Q: The target is a signal transduction histidine kinase dimerisation/phosphoacceptor domain-containing protein from an unclassified Luteimonas.

Target sequence, possibly a single domain: MPPTPPLPPDVETRQAAWLHDLRNAANSVGIALEAVGLLLQHDDPAGAARNLARAQQDCERILQLVRAPARGDGLD

Starting nanobody, numbered sequentially rather than by an antibody scheme: QVQLVETGGGLVQAGGSLRLSCAASGNTSGISLMGWFRQAPGKQRELVAAINSLGSTLYADSVKGRFTISRDNTKGSVYLQMNSLKPEDTAVYYCAARVRVGEYEYKDYWGRGTQVTVSS

Folding the sequences together gives this model.
């Protein structure tokens, strides 16, 4: 019994890129927020603000990626 | 109750490489993040690279593609491989660790720092 046909190669490439971008943005949010904590404890509010801004931008990137078509092909 | 000791700093020519090590000792269970920060004279301390308990990493844009952070889970050590070094990388490099000690409570620890000097 043949398997379900694979997605066209260009769609598979876009899905892999979309998932990669989503994981990167999610990881960046988490790490940047932990860095905010470290820098606040070290009395460096300017450094904390820079990392908070990075986390906010990556969170917005995540929202953009997940509002794309439900199949995860994320480009438009 | 966590102590961090950095080693591996030194003087190197531009284009060269160094590997920094950060040894963590004490009660190292619960470390959620370890990372490297650097501070040059007259500048703010900046995040260089960090790695969390899941192995995910984050790099400053200025070091992406040149620096690699890694962790040895068996020793509780964190390393920073620094390649293609530039004079702009000259700074004191500090190891830092964030430890989860409660549901919404963290304790943070910093090493003394190690000097990295990149000559042209």
């Amino acid at each position: 019994m043949p398997p379900t046909p694979p997605l066209p190669p260009d769609v598979e490439t876009r899905q892999a890129a979309w998932l990669h971008d989503l994981r990167n943005a999610a990881n960046s949010v988490g790490i940047a927020l932990e860095a905010v904590g470290l820098l606040l404890q070290h009395d460096d509010p300017a450094g904390a603000a820079r990392n908070l801004a990075r986390a906010q931008q990556d969170c917005e990137r995540i929202l953009q990626l997940v509002r794309a078509p439900a199949r995860g092909d994320g480009l438009d | 109750q966590v102590q961090l000791v950095e080693t591996g700093g030194g003087l190197v020519q531009a284009g060269g490489s160094l590997r920094l090590s950060c040894a963590a000792s004490g009660n190292t269970s619960g470390i959620s993040l370890m990372g490297w920060f650097r501070q040059a004279p007259g500048k703010q301390r900046e995040l260089v690279a960090a790695i969390n308990s899941l192995g995910s990493t984050l790099y400053a844009d200025s070091v992406k593609g040149r620096f690699t952070i890694s962790r040895d889970n068996t020793k509780g050590s964190v390393y920073l491989q620094m390649n293609s070094l530039k004079p702009e990388d000259t700074a004191v490099y500090y190891c830092a660790a964030r430890v989860r000690v409660g549901e919404y409570e963290y304790k943070d620890y910093w090493g003394r720092g190690t000097q990295v000097t990149v000559s042209s």

A: All structures and binding changes here are computational predictions, not experimental observations.

Q: What happens when the binder's Ser56 goes to Asn and Asp108 to His?

A: Predicted affinity increases, and this design becomes the parent. In CDR2, Asn56 keeps serine's hydrogen bond to target Asn27. In CDR3, His108 loses a backbone hydrogen bond to target Gln41 but touches Gly37 as well as Leu38 and Gln41. Binder Arg98 gains a salt bridge to target Glu34, and binder Trp110 a hydrogen bond to Gln41. Either change could be responsible.

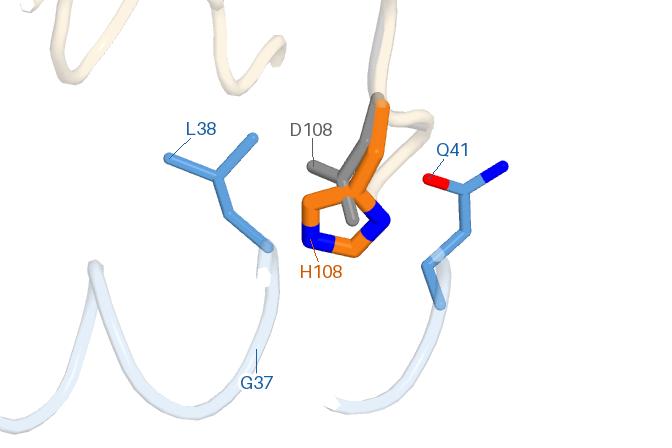
Asp108 to His, with the old side chain gray, the new one orange, and target Gly37, Leu38 and Gln41 blue. These views use one predicted model apiece and draw its polar contacts as dashes; some don't hold up in repeat predictions, and the text doesn't count them.

Q: From there, what about Asn56 to Asp with His108 to Leu?

A: Predicted affinity falls sharply, so the parent stays. Leu108 lies against target Leu38, Gln41 and His42, but Asp56 no longer hydrogen-bonds to target Asn27. Binder Ser32 and Gln44 also lose their hydrogen bonds to target Glu34 and Arg50. Added packing elsewhere apparently cannot compensate.

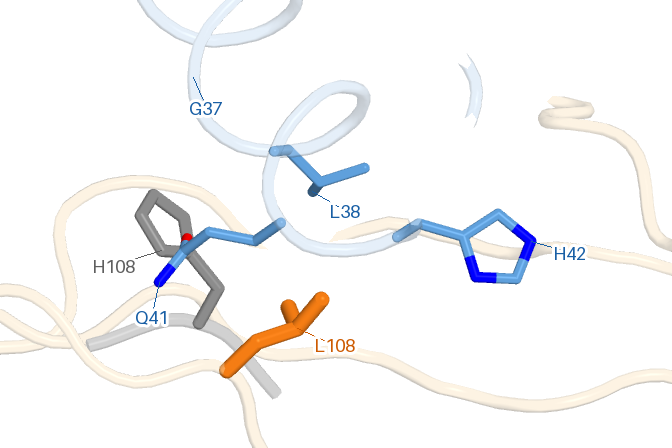
His108 to Leu, beside target Gly37, Leu38, Gln41 and His42.

Q: And Tyr59 to Pro, in CDR2?

A: The modelled interaction gets weaker. The backbone hydrogen bond to target Arg54 survives, so the contacts offer no explanation. Proline may strain the local backbone.

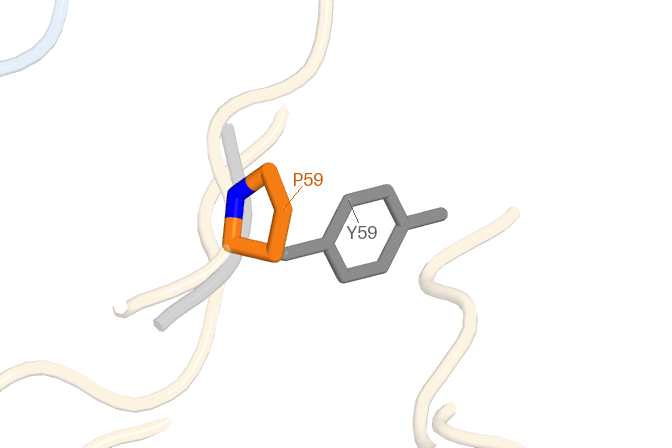
Tyr59 to Pro, with no target residue near enough to draw.

Q: How do Arg98 to Tyr and Tyr109 to Trp fare in CDR3?

A: Predicted binding is greatly reduced, with no reliable placement on the target. The parent's Arg98 rests against target Leu38 and pairs with negatively charged Glu34, whereas binder Tyr109 only grazes Leu38. Losing the charge pair is a plausible cause, though the changes are not separated.

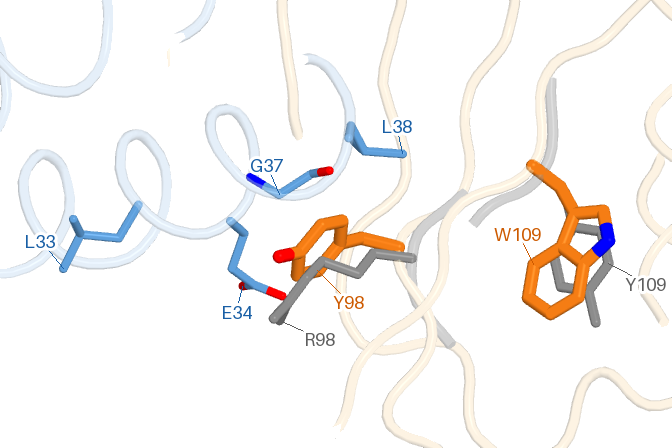
Arg98 to Tyr and Tyr109 to Trp, overlaid on the parent's pose near target Leu33, Glu34, Gly37 and Leu38.

Q: What does Ser32 to Val do in CDR1?

A: It is predicted to weaken binding substantially. Serine hydrogen-bonds to target Glu34, while valine, lacking a hydroxyl, hardly meets it. Binder Gln44 also loses its packing against target Arg50. A small polar side chain seems to suit this spot.

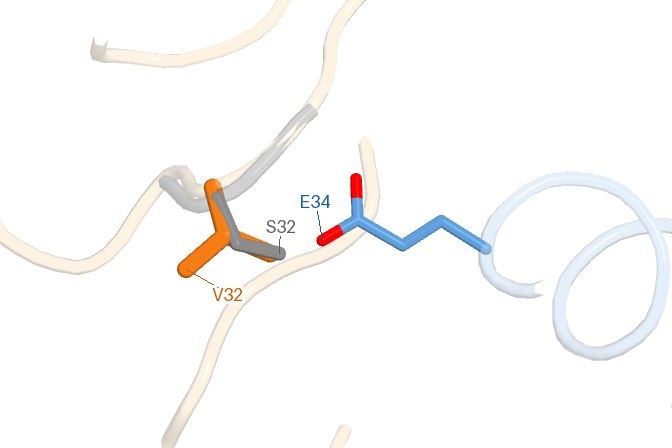
Ser32 to Val, next to target Glu34.

Q: What follows from Asn56 to Gly plus Arg98 to Leu?

A: Predicted affinity decreases steeply, and the bound arrangement is uncertain. Glycine has no side chain to offer target Asn27, and leucine cannot form a salt bridge with target Glu34. Either loss could matter.

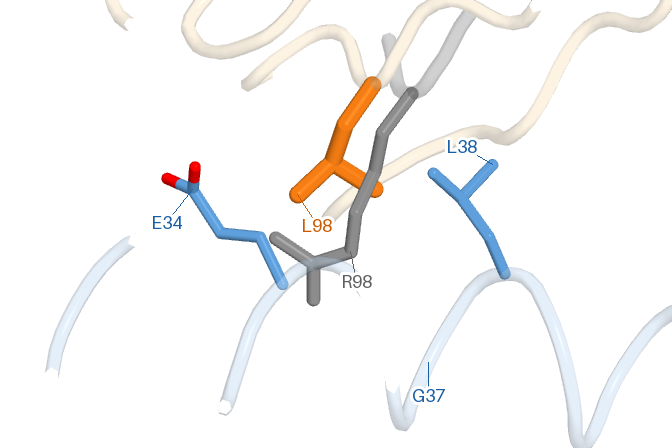
Arg98 to Leu, with target Glu34, Gly37 and Leu38.

Q: How about Leu58 to Met, in CDR2?

A: Predicted binding is essentially unchanged, and the parent keeps leucine. Methionine retains contact with target Ile31, Ala32 and Arg54 while giving up Ser28, suggesting that a similarly sized hydrophobic side chain does much the same job.

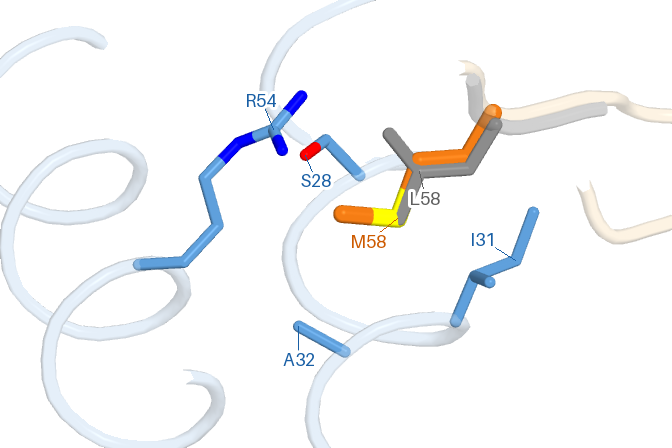
Leu58 to Met, among target Ser28, Ile31, Ala32 and Arg54.

Q: Suppose a design combines Leu33 to Asn, Leu58 to Arg and Tyr109 to Gly?

A: The modelled interaction gets much weaker, and no dependable complex emerges. Both binder leucines normally touch target Ile31, so polar replacements may spoil a hydrophobic patch. Arg58 might also repel target Arg54, and glycine might loosen CDR3.

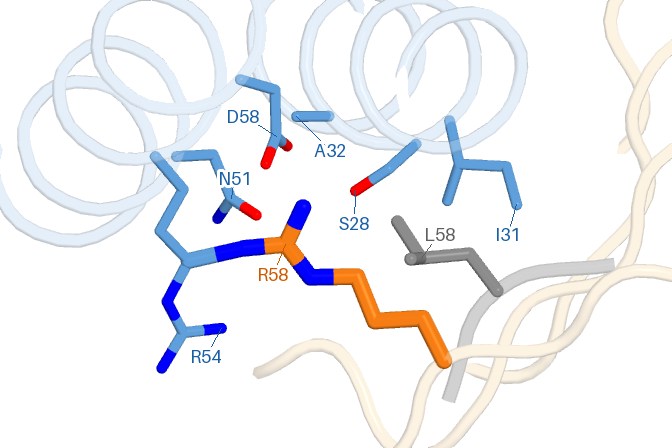
Leu58 to Arg, with nearby target residues including Ile31, Arg54 and Asp58.

Q: What about Ser32 to Arg, Thr57 to Tyr and Tyr109 to His?

A: Predicted affinity falls. Arginine could in principle pair with target Glu34, but it scarcely makes contact, and serine's hydrogen bond is gone. Binder positions 57 and 109 stay at the fringes of target Ile31 and Leu38, making that bond the likeliest, though unproven, explanation.

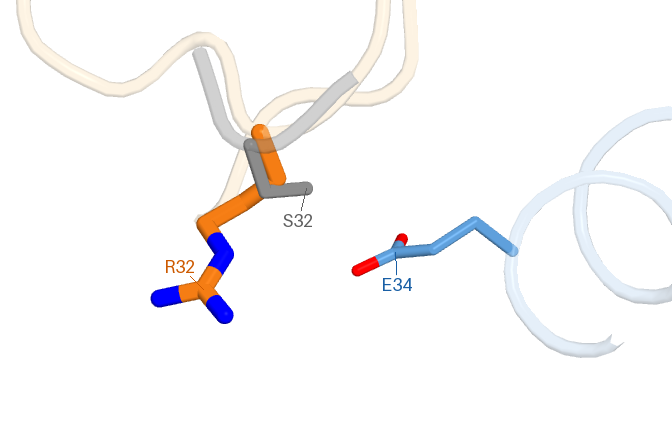
Ser32 to Arg, beside target Glu34.

Q: And Leu33 to Val, Thr57 to Ala and Arg98 to Ile together?

A: Predicted binding is reduced severely, leaving the new contacts uncertain. Binder Thr57 only brushes the target in the parent. More probable causes are removing Arg98's salt bridge and shortening Leu33, which sits against target Ile31 and Glu34.

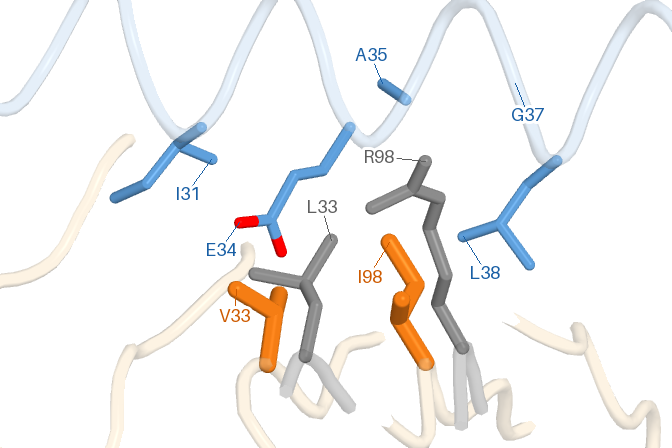
Arg98 to Ile and Leu33 to Val, facing target Ile31, Glu34, Ala35, Gly37 and Leu38.

Q: What is the effect of Leu58 to Asn alone?

A: Predicted affinity decreases. Asparagine gains a hydrogen bond to target Ser28 and still touches Ile31, but loses Ala32 and Arg54. The new bond seems worth less than leucine's broader nonpolar contact.

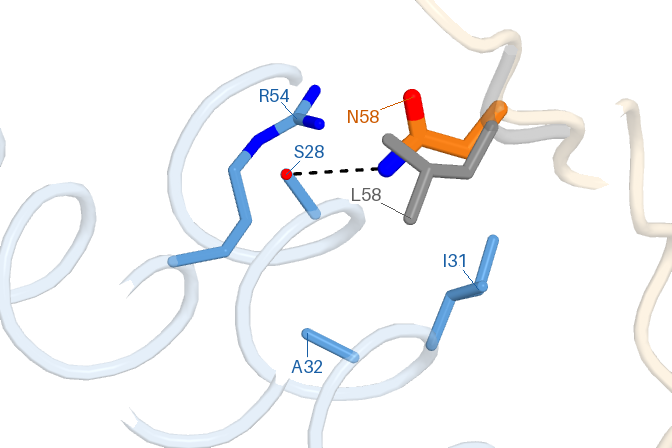
Leu58 to Asn, near target Ser28, Ile31, Ala32 and Arg54.

Q: How does CDR1 respond to Ser32 to Tyr with Leu33 to Tyr?

A: The pair is predicted to weaken binding greatly, and the binder has no clear position. Two bulky rings may not fit where serine bonds to target Glu34 and leucine nestles against Ile31.

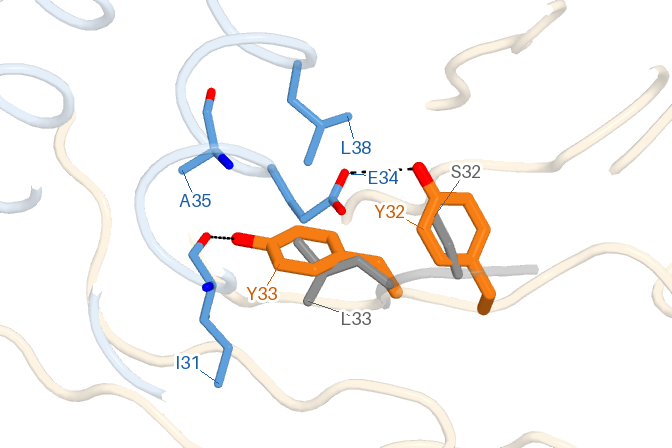
Leu33 to Tyr and Ser32 to Tyr, with target Ile31, Glu34, Ala35 and Leu38.

Q: What comes of Tyr106 to Leu, in CDR3?

A: Predicted affinity falls a long way, without a trustworthy bound structure. Tyr106 has no consistent target contact in the parent, so direct contacts do not explain this. Its ring may support the loop's shape.

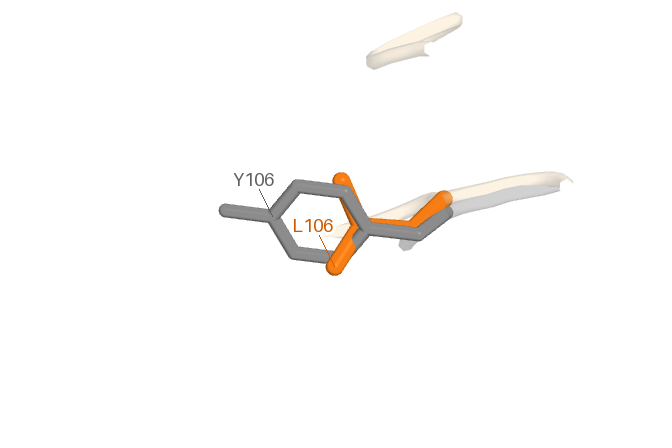
Tyr106 to Leu, with no target residue close enough to show.

Q: What about Ala50 to Thr, Leu58 to Met and Ala97 to Gln?

A: The modelled interaction gets far weaker, and its geometry is unresolved. Met58 alone is tolerated, which casts suspicion on replacing the alanines. Binder Ala50 in CDR2 and Ala97 in CDR3 only skim target Ile31 and Leu38, so larger polar residues might instead disturb the binder's own packing.

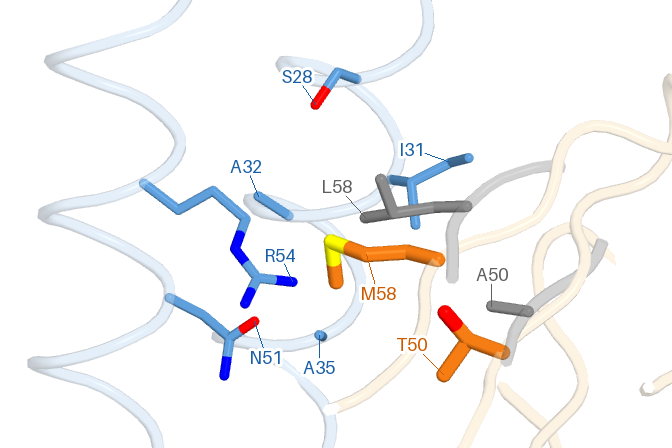
Leu58 to Met and Ala50 to Thr, with target residues including Ile31, Ala35 and Arg54.

Q: And Ala96 to Phe, at the start of CDR3?

A: Predicted binding is reduced. Both side chains touch target Leu38, and some packing is gained elsewhere. However, the binder's framework residues Gln44 and Arg45 lose hydrogen bonds to target Arg50 and His42, respectively. The ring may shift how the binder sits.

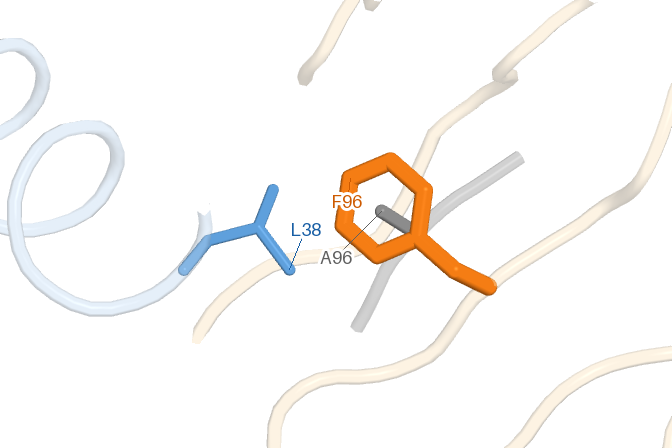
Ala96 to Phe, next to target Leu38.

Q: What does Leu58 to Phe do?

A: Predicted affinity rises, making this the new parent. Phe58 lies against target Ile31 and Arg54, though it no longer touches Ser28 or Ala32. Binder Tyr59 also loses its backbone hydrogen bond to Arg54, and binder Arg45 its packing against target His42. The contacts alone do not explain the gain, but an aromatic face may suit isoleucine's hydrocarbon and arginine's flat, charged end.

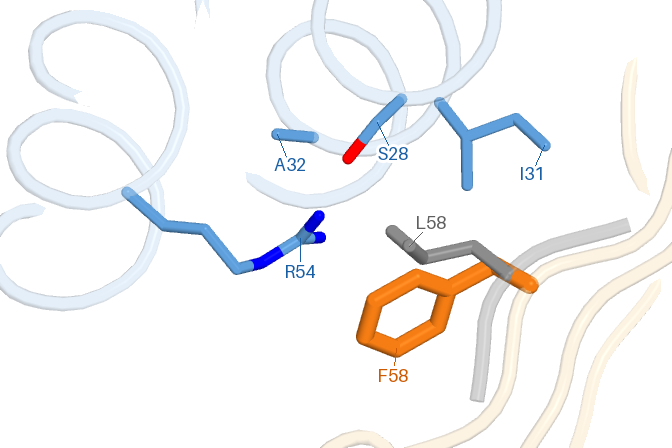
Leu58 to Phe, among target Ser28, Ile31, Ala32 and Arg54.

Q: On that parent, how do Ala97 to Ile, Tyr104 to Ser and His108 to Ser fare?

A: The modelled interaction gets stronger, and all three CDR3 changes are kept. Ser108 touches target Leu38 and replaces histidine's packing against Gln41 with backbone and side-chain hydrogen bonds. Binder Tyr106 adds a backbone bond to Gln41, while binder Arg45 trades its hydrogen bond to target His42 for a salt bridge with target Asp44. Ile97 remains marginal and Ser104 makes no lasting contact. The new polar links may explain the gain, but no single change can be credited.

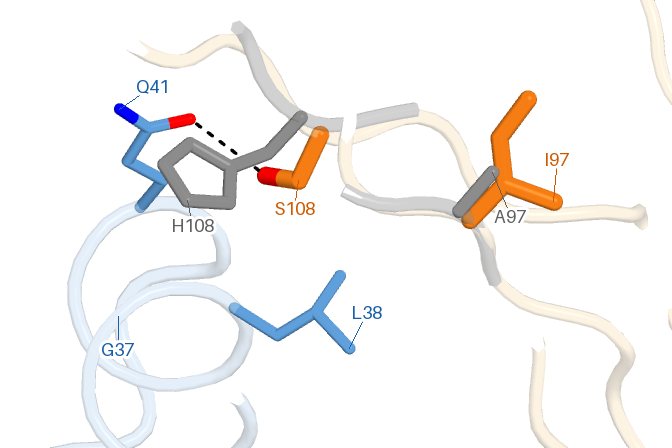
His108 to Ser and Ala97 to Ile, beside target Gly37, Leu38 and Gln41.

Q: Which design is best overall?

A: That last one, carrying Ser56 to Asn, Leu58 to Phe, Ala97 to Ile, Tyr104 to Ser and Asp108 to Ser. Predicted binding is greatly improved over the start, with moderate confidence in the modelled interface.

Final sequence: QVQLVETGGGLVQAGGSLRLSCAASGNTSGISLMGWFRQAPGKQRELVAAINSLGNTFYADSVKGRFTISRDNTKGSVYLQMNSLKPEDTAVYYCAIRVRVGESEYKSYWGRGTQVTVSS

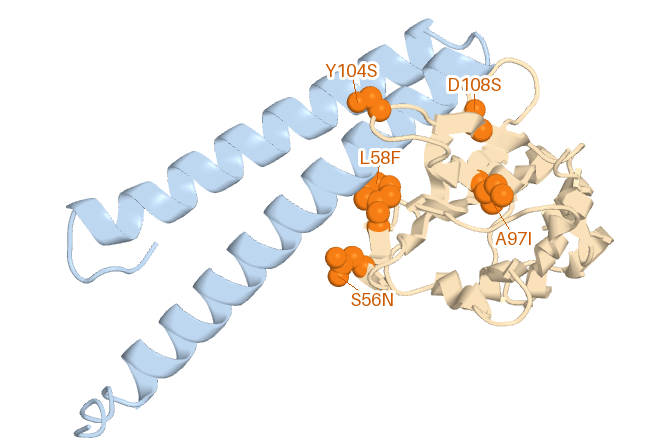
The final complex, with the target pale blue, the binder pale orange and side chains differing from the start as orange spheres.

Q: So what does this target want from a binder?

A: The predictions favor hydrophobic cover for its helical surface. Binder Leu33 and Phe58 meet target Ile31, while binder Ala96 and framework Phe37 and Trp110 meet target Leu38. Position 58 does best with phenylalanine, ahead of leucine or methionine, and position 96 does better small.

Around that patch, they favor polar partners: binder Ser32 and positively charged Arg98 for target Glu34, Asn56 for target Asn27, Ser108 for target Gln41, and Arg45 for target Asp44. Support for positions 33, 56, 98 and 108 comes only from combined changes, and the framework's role is inferred from contacts alone.

They argue against losing the hydroxyl at binder position 32, crowding CDR1, removing Arg98's charge, a polar residue at 58 or proline at 59. They also favor keeping Tyr106, whose replacement by leucine is costly even in a parent where it makes no steady contact with the target.